# Designing a minibinder for a Seryl_tRNA_N domain-containing protein

Target, a Seryl_tRNA_N domain-containing protein from Strongyloidea (possibly one domain of it): MTCTIPGHSGRLSLKIEDSHRAEFVSRLQRLLKKSEERREKFQGKAEKYESIVARDRQEGKVKPHIIEKNEKKASQARGAAKGAEEEMMRLQVLLKEISA

Starting minibinder, 80 residues: SKEEREAREALEKLVKKAKKVAGSDRLISVAVFILEAVFALDNLPYQNISEELKEEIAEIIRFHLKRAGETVEKIQAAMQ

In silico complex, binder last:
């Protein structure tokens, strides 16, 4: 079977022996599960810091550098969740291609 | 960073080498490693760690990509 792996400068087409299909699928499924867990973790973290920042801004009694620190944490968590979602999508495409 | 750019260049070289050995039963580990390297590099900007540590991680990724390329070259030679 042929597997097309997306890369940064193009696509990689690899021929994988059919006798190894089940192993490759299993490894991709483990990667997918890890990506799902990371997305959920970072989405929760982003929501937490976004709530803290919103509360602190409304109260107006928190030092600006503390708010800025938490805004950075929220932004990094939101970006990490998006990255994990993109990984999930890439893995789902690969798993669909292997099953076709 | 310079280290991240060099790691992405090493990834591209590994991808090109792996294409030359199509049909090898040894490619599963290489294919999974390429995916992991793509994910690790793409996720690096979002990690909450120092820029120095990001550079160290990118250097480690580049080192392993280079060694994987050497393994692919050995597989290619053995297919003769």
């Amino acid at each position: 079977m042929t597997c097309t792996i997306p890369g940064h400068s193009g696509r990689l087409s690899l021929k994988i022996e059919d006798s190894h299909r089940a192993e490759f699928v299993s490894r991709l499924q483990r990667l997918l599960k890890k990506s799902e867990e990371r997305r959920e973790k970072f989405q929760g973290k982003a929501e937490k810091y976004e709530s803290i920042v919103a509360r602190d801004r409304q109260e107006g009694k928190v030092k600006p550098h503390i708010i800025e620190k938490n805004e950075k944490k929220a932004s990094q968590a939101r970006g990490a969740a998006k990255g994990a979602e993109e990984e999930m999508m890439r893995l789902q495409v690969l798993l669909k291609e292997i099953s076709a | 960073s310079k280290e991240e750019r060099e790691a992405r260049e090493a990834l591209e070289k590994l991808v090109k080498k792996a294409k030359k050995v199509a049909g090898s039963d040894r490619l599963i580990s290489v294919a999974v490693f390429i995916l992991e390297a793509v994910f690790a590099l793409d996720n690096l900007p979002y990690q909450n760690i120092s820029e120095e540590l990001k550079e160290e991680i990118a250097e480690i990724i580049r080192f392993h990509l280079k060694r994987a390329g050497e393994t692919v070259e050995k597989i290619q030679a053995a297919m003769q």

The target's site combines strand residues, including Ile5 and Leu12 to Lys15, with helical ones such as Phe24, Arg27, Leu31, Glu87, Arg90 and Leu91. The binder meets it mainly through helix 2. All structures and binding effects here are computed rather than measured.

Each variant is made from the parent, the best design so far. Replaced residues always belong to the binder, and the partners they touch belong to the target.

## The central face of helix 2

I28Y/F39I replaces Ile28, which lies against the target's Ile16, His20 and Phe24, and Phe39, which rests on Glu87, Arg90 and Leu91. The variant is predicted to bind more loosely than the parent. It cannot be placed reliably on the target, and either change could be responsible.

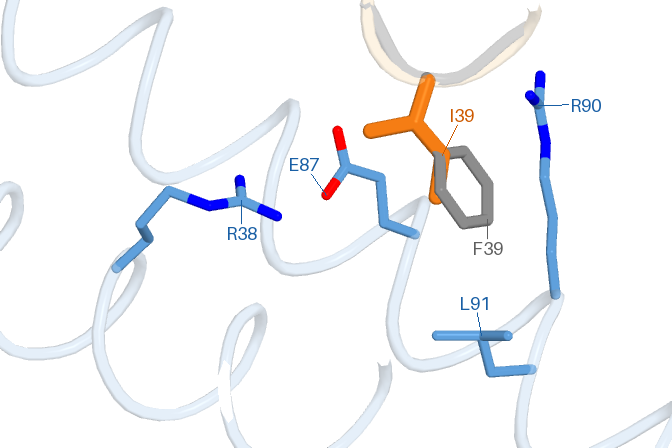
F39I overlaid on the parent's pose near Arg38, Glu87, Arg90 and Leu91, with the old side chain gray, the new one orange and target residues blue. These views use one predicted model apiece and draw its polar contacts as dashes; a bond that most other predictions lack is treated as absent in the text.

V32E/F39R pairs another replacement of Phe39 with one of Val32, which touches the target's Phe24 and Arg27. The predicted effect on binding is negative. The docking is uncertain, but putting charges at two hydrophobic contacts plausibly costs both packing and desolvation energy.

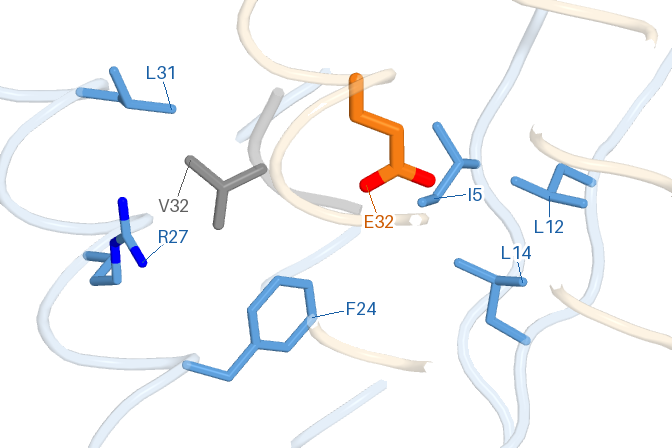
V32E overlaid on the parent's pose near the target's Phe24, Arg27 and Leu31.

F39H changes only the ring lying on the target's Glu87, Arg90 and Leu91. This variant is the weaker binder in the prediction, and has no dependable pose. A smaller, more polar ring probably covers Leu91 and the nonpolar stems of its charged neighbours less well.

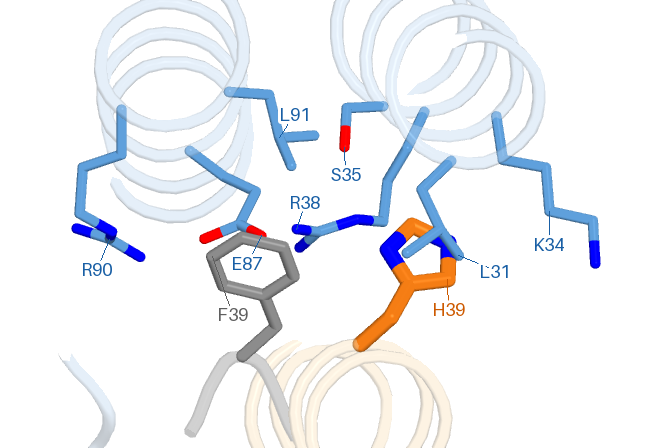
F39H with target residues including Glu87, Arg90 and Leu91.

A31G removes the methyl group that meets the target's Phe24. Judged against the parent, the modelled hold is looser. The placement is again unclear. Glycine may both give up a contact and destabilize helix 2.

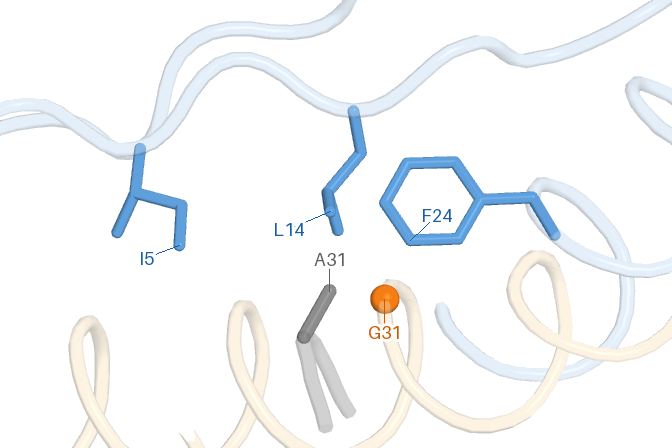
A31G beside the target's Ile5, Leu14 and Phe24.

A31M/Y46N lengthens that same side chain and replaces Tyr46, which lies over the target's Gly79 and Ala80 at the far end of helix 2. With both made, the binder is expected to grip much more tightly, and the variant becomes the parent. Met31 reaches Cys3, Ile5, Leu14 and Phe24, while Asn46 has no persistent partner. The binder's Asn43 gains a hydrogen bond to Glu87, though some contacts elsewhere lapse. Neither replacement can be credited alone.

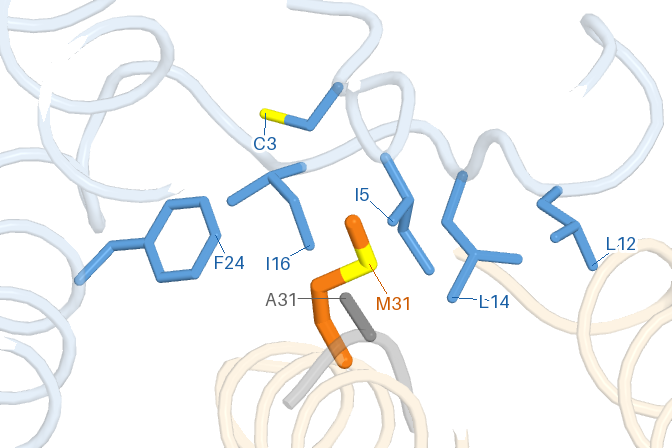
A31M among target residues including Cys3, Ile5, Leu14 and Phe24.

M31L/V32A alters Met31, in that hydrophobic cluster, and Val32, now against the target's Arg27 and Leu31. The pair produces a large predicted loss in binding. No clear binding mode emerges. Leucine's branch may fit poorly, or alanine may leave a gap.

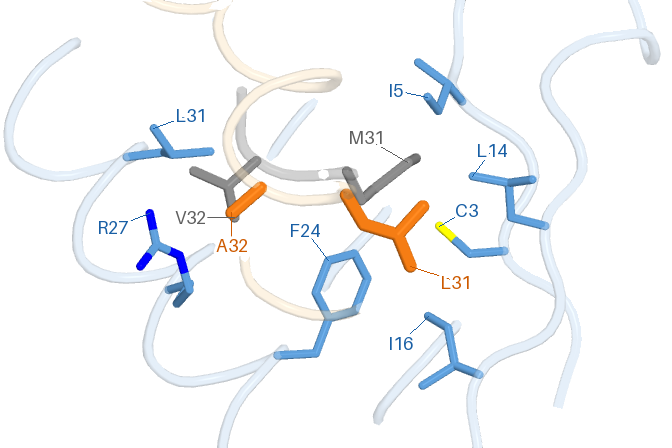
M31L/V32A near the target's Ile5, Leu14, Phe24, Arg27 and Leu31.

## Hydrophobic and charged contacts along helix 2

I28V/D42E shortens Ile28, which touches the target's His20, Glu23 and Phe24, and lengthens Asp42, which forms a hydrogen bond with His8 and a salt bridge with Arg90. The prediction is a looser binder. Val28 keeps the same partners, and Glu42 keeps the salt bridge but bonds to the Gly7 backbone instead of His8. So much survives that the contacts offer no clear explanation.

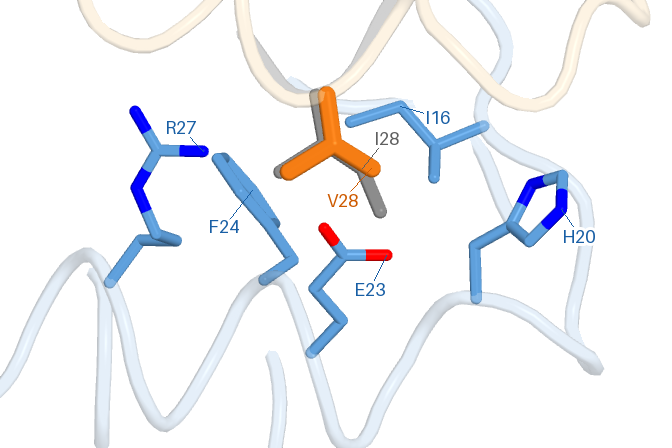
I28V near the target's His20, Glu23 and Phe24.

E36V/D42F replaces Glu36, which leans on the target's Leu31, and Asp42, the partner of His8 and Arg90. The computed effect is strongly negative. The pose is unresolved, but phenylalanine cannot form a salt bridge, which may be part of the cost.

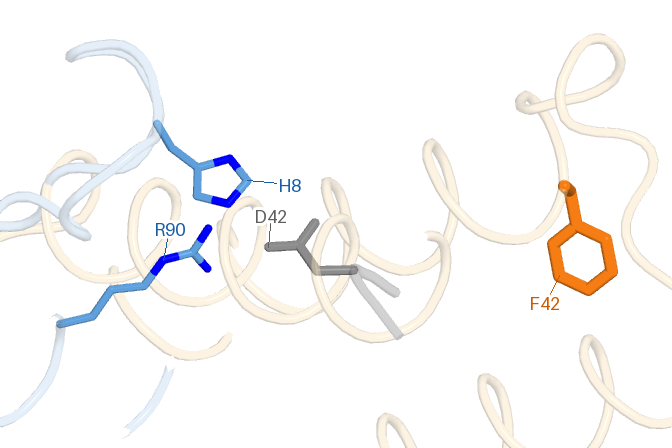
D42F overlaid on the parent's pose beside the target's His8 and Arg90.

L35I/F39V changes Leu35, against the target's Ile5 and Leu94, together with Phe39 on Glu87, Arg90 and Leu91. The variant is predicted to be by far the weaker binder, and cannot be docked with confidence. Both new residues branch at the beta carbon, which may shorten their reach and suit the helix less well.

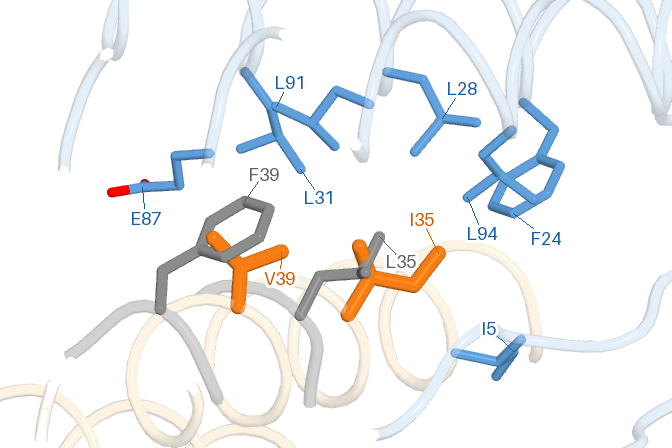
L35I/F39V with target residues including Ile5, Glu87, Leu91 and Leu94.

D42S changes only the aspartate that engages the target's His8 and Arg90. The predicted hold is much looser than the parent's. Ser42 only grazes Arg90, and the bond from the binder's Asn43 to Glu87 also disappears. A short, neutral side chain apparently cannot sustain this polar network.

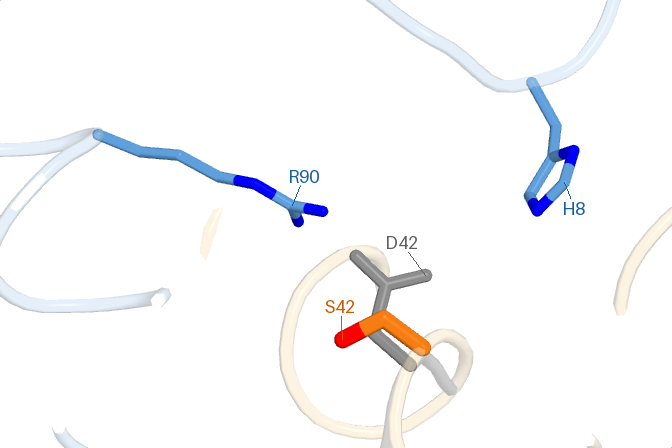
D42S beside the target's His8 and Arg90.

I28L/M31L puts leucine in place of Ile28, on the target's His20, Glu23 and Phe24, and of Met31, on Cys3, Ile5, Leu14 and Phe24. The binder is then expected to grip far more loosely. Leu28 retains its partners, while Leu31 trades Cys3 and Ile5 for Ile16. Both variants with Leu31 fare badly, hinting at a shape mismatch, although each carries a second change.

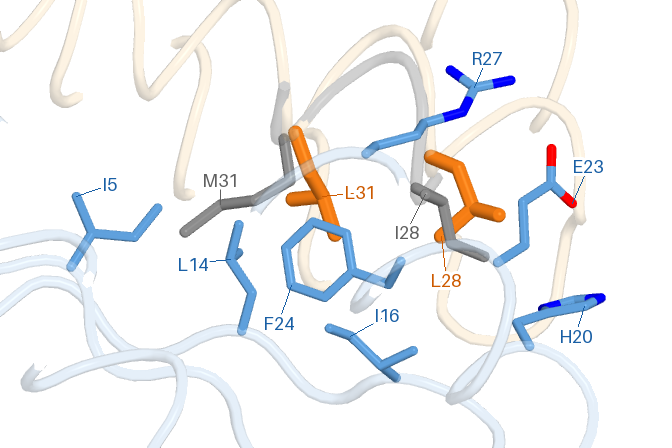
I28L/M31L near the target's Ile5, Leu14, Ile16, His20 and Phe24.

## Beside the target's strands

L27N replaces a leucine at the start of helix 2 that only brushes the target's Lys15 and Ile16. It produces a predicted gain in binding and is carried forward. Asn27 forms a hydrogen bond with the Lys15 backbone, and the pose shifts. The binder's Arg26 gains a salt bridge with Glu23, and its Asp25 is no longer near that like charge, although other like-charge pairs appear. An amide probably suits this strand's backbone better than a loosely packed hydrocarbon does.

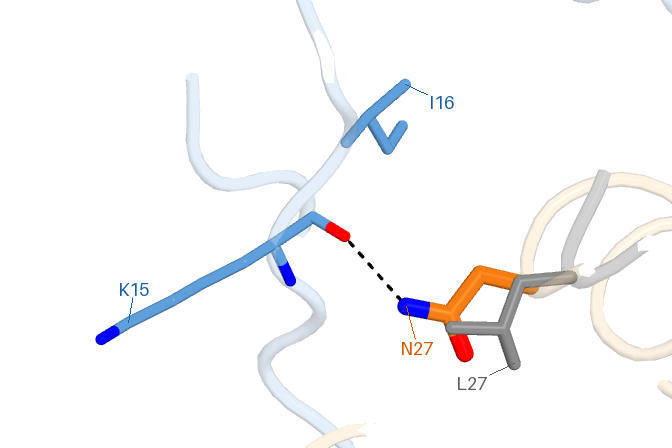
L27N beside the target's Lys15 and Ile16.

S29D/I34L replaces Ser29, hydrogen-bonded to the target's Arg27, and Ile34, which touches Ile5. The variant is modelled as a far looser binder. Asp29 makes a salt bridge with Arg27, but Leu34 meets Leu12 instead of Ile5, the pose moves, and the binder's Arg26 loses Glu23. The new ion pair seemingly cannot offset the rearrangement.

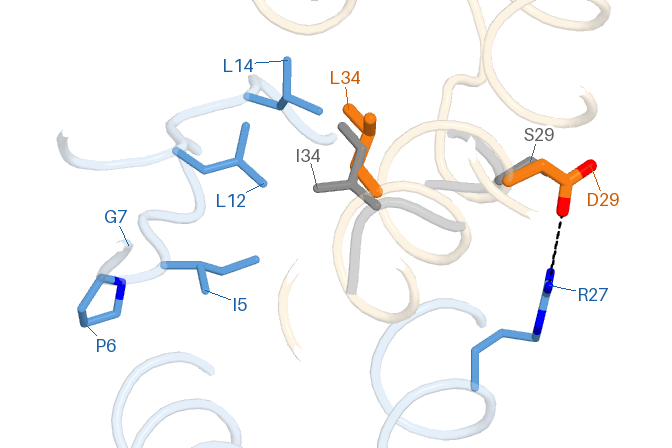
S29D/I34L with target residues including Ile5, Leu12 and Arg27.

V72L enlarges a helix 3 residue that scarcely reaches the target's Leu14. Its predicted effect is strongly negative. Leu72 finds no lasting partner, the pose shifts, and the binder's Arg26 again loses Glu23. The cause may be indirect, with the extra bulk altering how the binder's helices sit together.

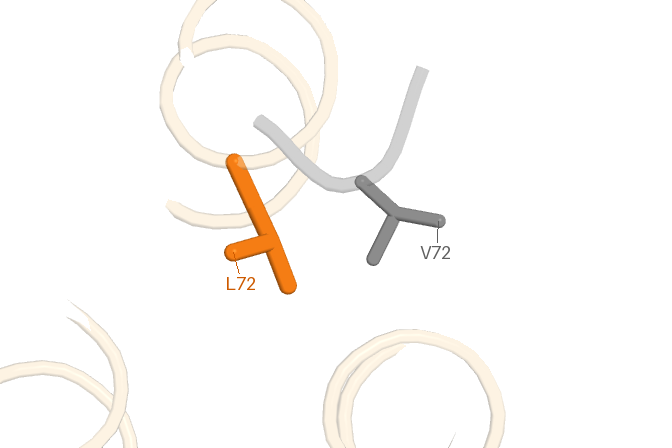
V72L with the parent overlaid on the variant's pose, and no target residue close enough to draw.

## Contacts across helices 2 and 3

F39L swaps the ring, now on the target's Glu87 and Leu91, for an aliphatic side chain. This variant is much the weaker binder in the calculation, with no trustworthy pose. Together with F39H, it suggests that the position needs a side chain that is both aromatic and nonpolar.

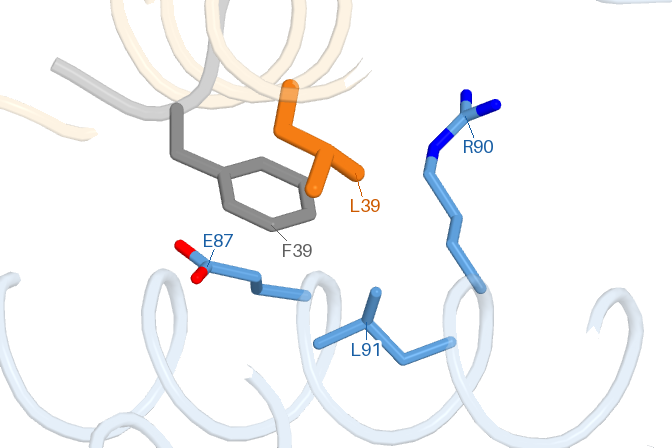
F39L near the target's Glu87, Arg90 and Leu91.

K66T shortens a helix 3 lysine resting on the target's His8. The modelled hold is neither firmer nor looser, and the parent stays. Thr66 hardly reaches His8, so that contact appears to contribute little.

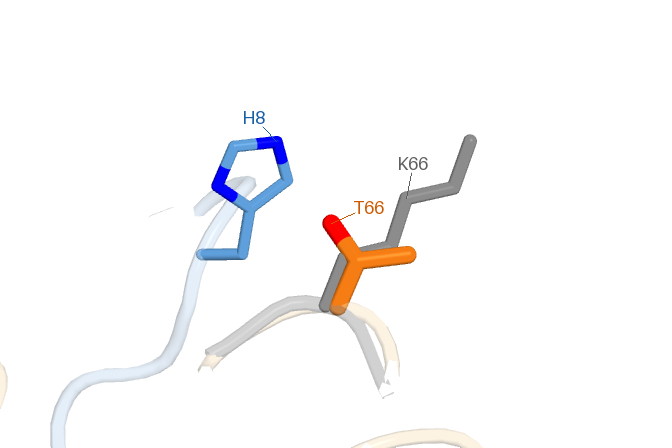
K66T beside the target's His8.

K66I puts a hydrophobic residue in place of the same lysine on His8. The binder is expected to grip about as tightly as before, so Lys66 is kept. Ile66 makes no stable target contact, while the binder's Gln76 picks up Lys15. Position 66 again looks peripheral.

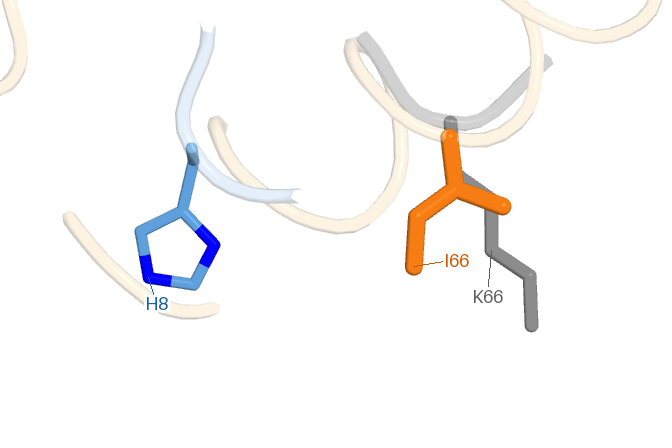
K66I beside the target's His8.

M31A restores the original alanine in place of the methionine touching the target's Ile5, Leu14 and Phe24. It produces a predicted gain, and the variant becomes the parent. Ala31 keeps Leu14 and Phe24, the binder's Gln76 meets Lys15, and its Arg26 is no longer close to the target's positive Arg27. In the pose adopted with Asn27, a methyl group may simply fit better. This also cautions against crediting methionine for the predicted gain of A31M/Y46N.

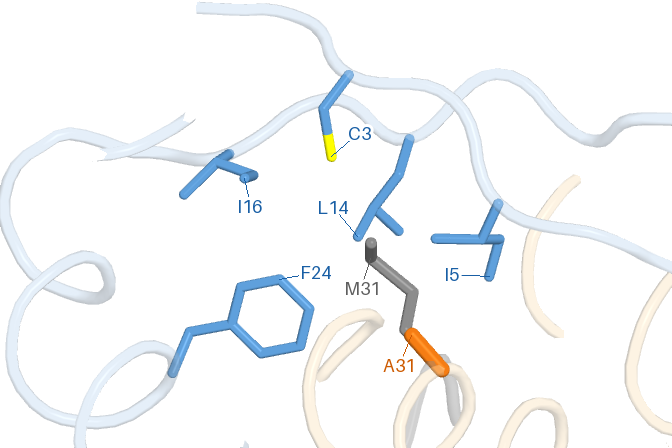
M31A among target residues including Ile5, Leu14 and Phe24.

V32I adds a methyl group to the valine against the target's Phe24 and Arg27. The variant is predicted to be on par with the parent and is not adopted. Ile32 also reaches Leu28 and Leu31, so there seems to be room, but more contacts need not mean tighter binding.

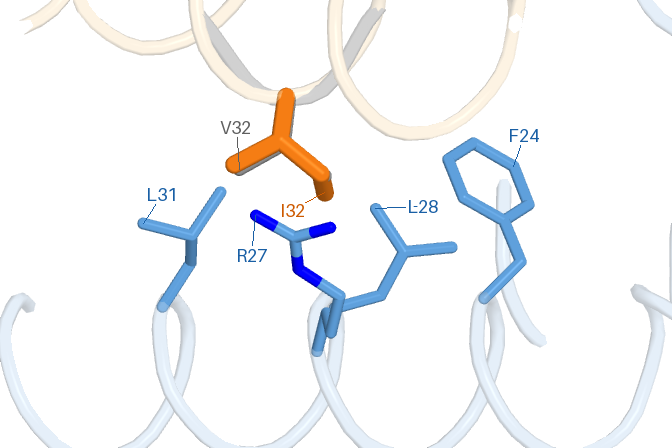
V32I with the target's Phe24, Arg27, Leu28 and Leu31.

## What the target wants

The best design carries L27N/Y46N and has a confidently modelled interface, with predicted binding far stronger than that of the starting design.

Its sequence: SKEEREAREALEKLVKKAKKVAGSDRNISVAVFILEAVFALDNLPNQNISEELKEEIAEIIRFHLKRAGETVEKIQAAMQ

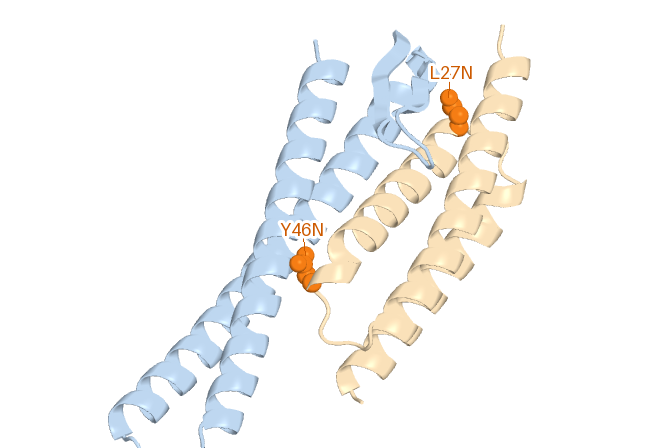
The final complex, with the target pale blue, the binder pale orange and side chains that differ from the start as orange spheres.

The predictions favor a hydrophobic face on helix 2 with polar contacts at both ends. On the binder, Phe39 should cover the target's Glu87 and Leu91, alanine suits position 31 against Leu14 and Phe24, and either valine or isoleucine serves at 32. Ile28, Ile34 and Leu35 are worth retaining, though they were changed only in pairs.

At one end, the predictions favor Asn27 bonding to the target's Lys15 backbone, with the binder's Arg26 paired to Glu23. At the other, they favor Asp42 paired with Arg90. The binder's Asn46 ends up bonding to the Gly79 backbone, although its separate contribution is untested. In helix 3, position 66 is tolerant, whereas Val72 is best left alone.

The predictions argue against glycine at 31, and less certainly leucine, as well as against smaller or polar residues at 39 and loss of the charge at 42. Even conservative hydrophobic swaps deserve caution, because this target appears sensitive to side-chain shape.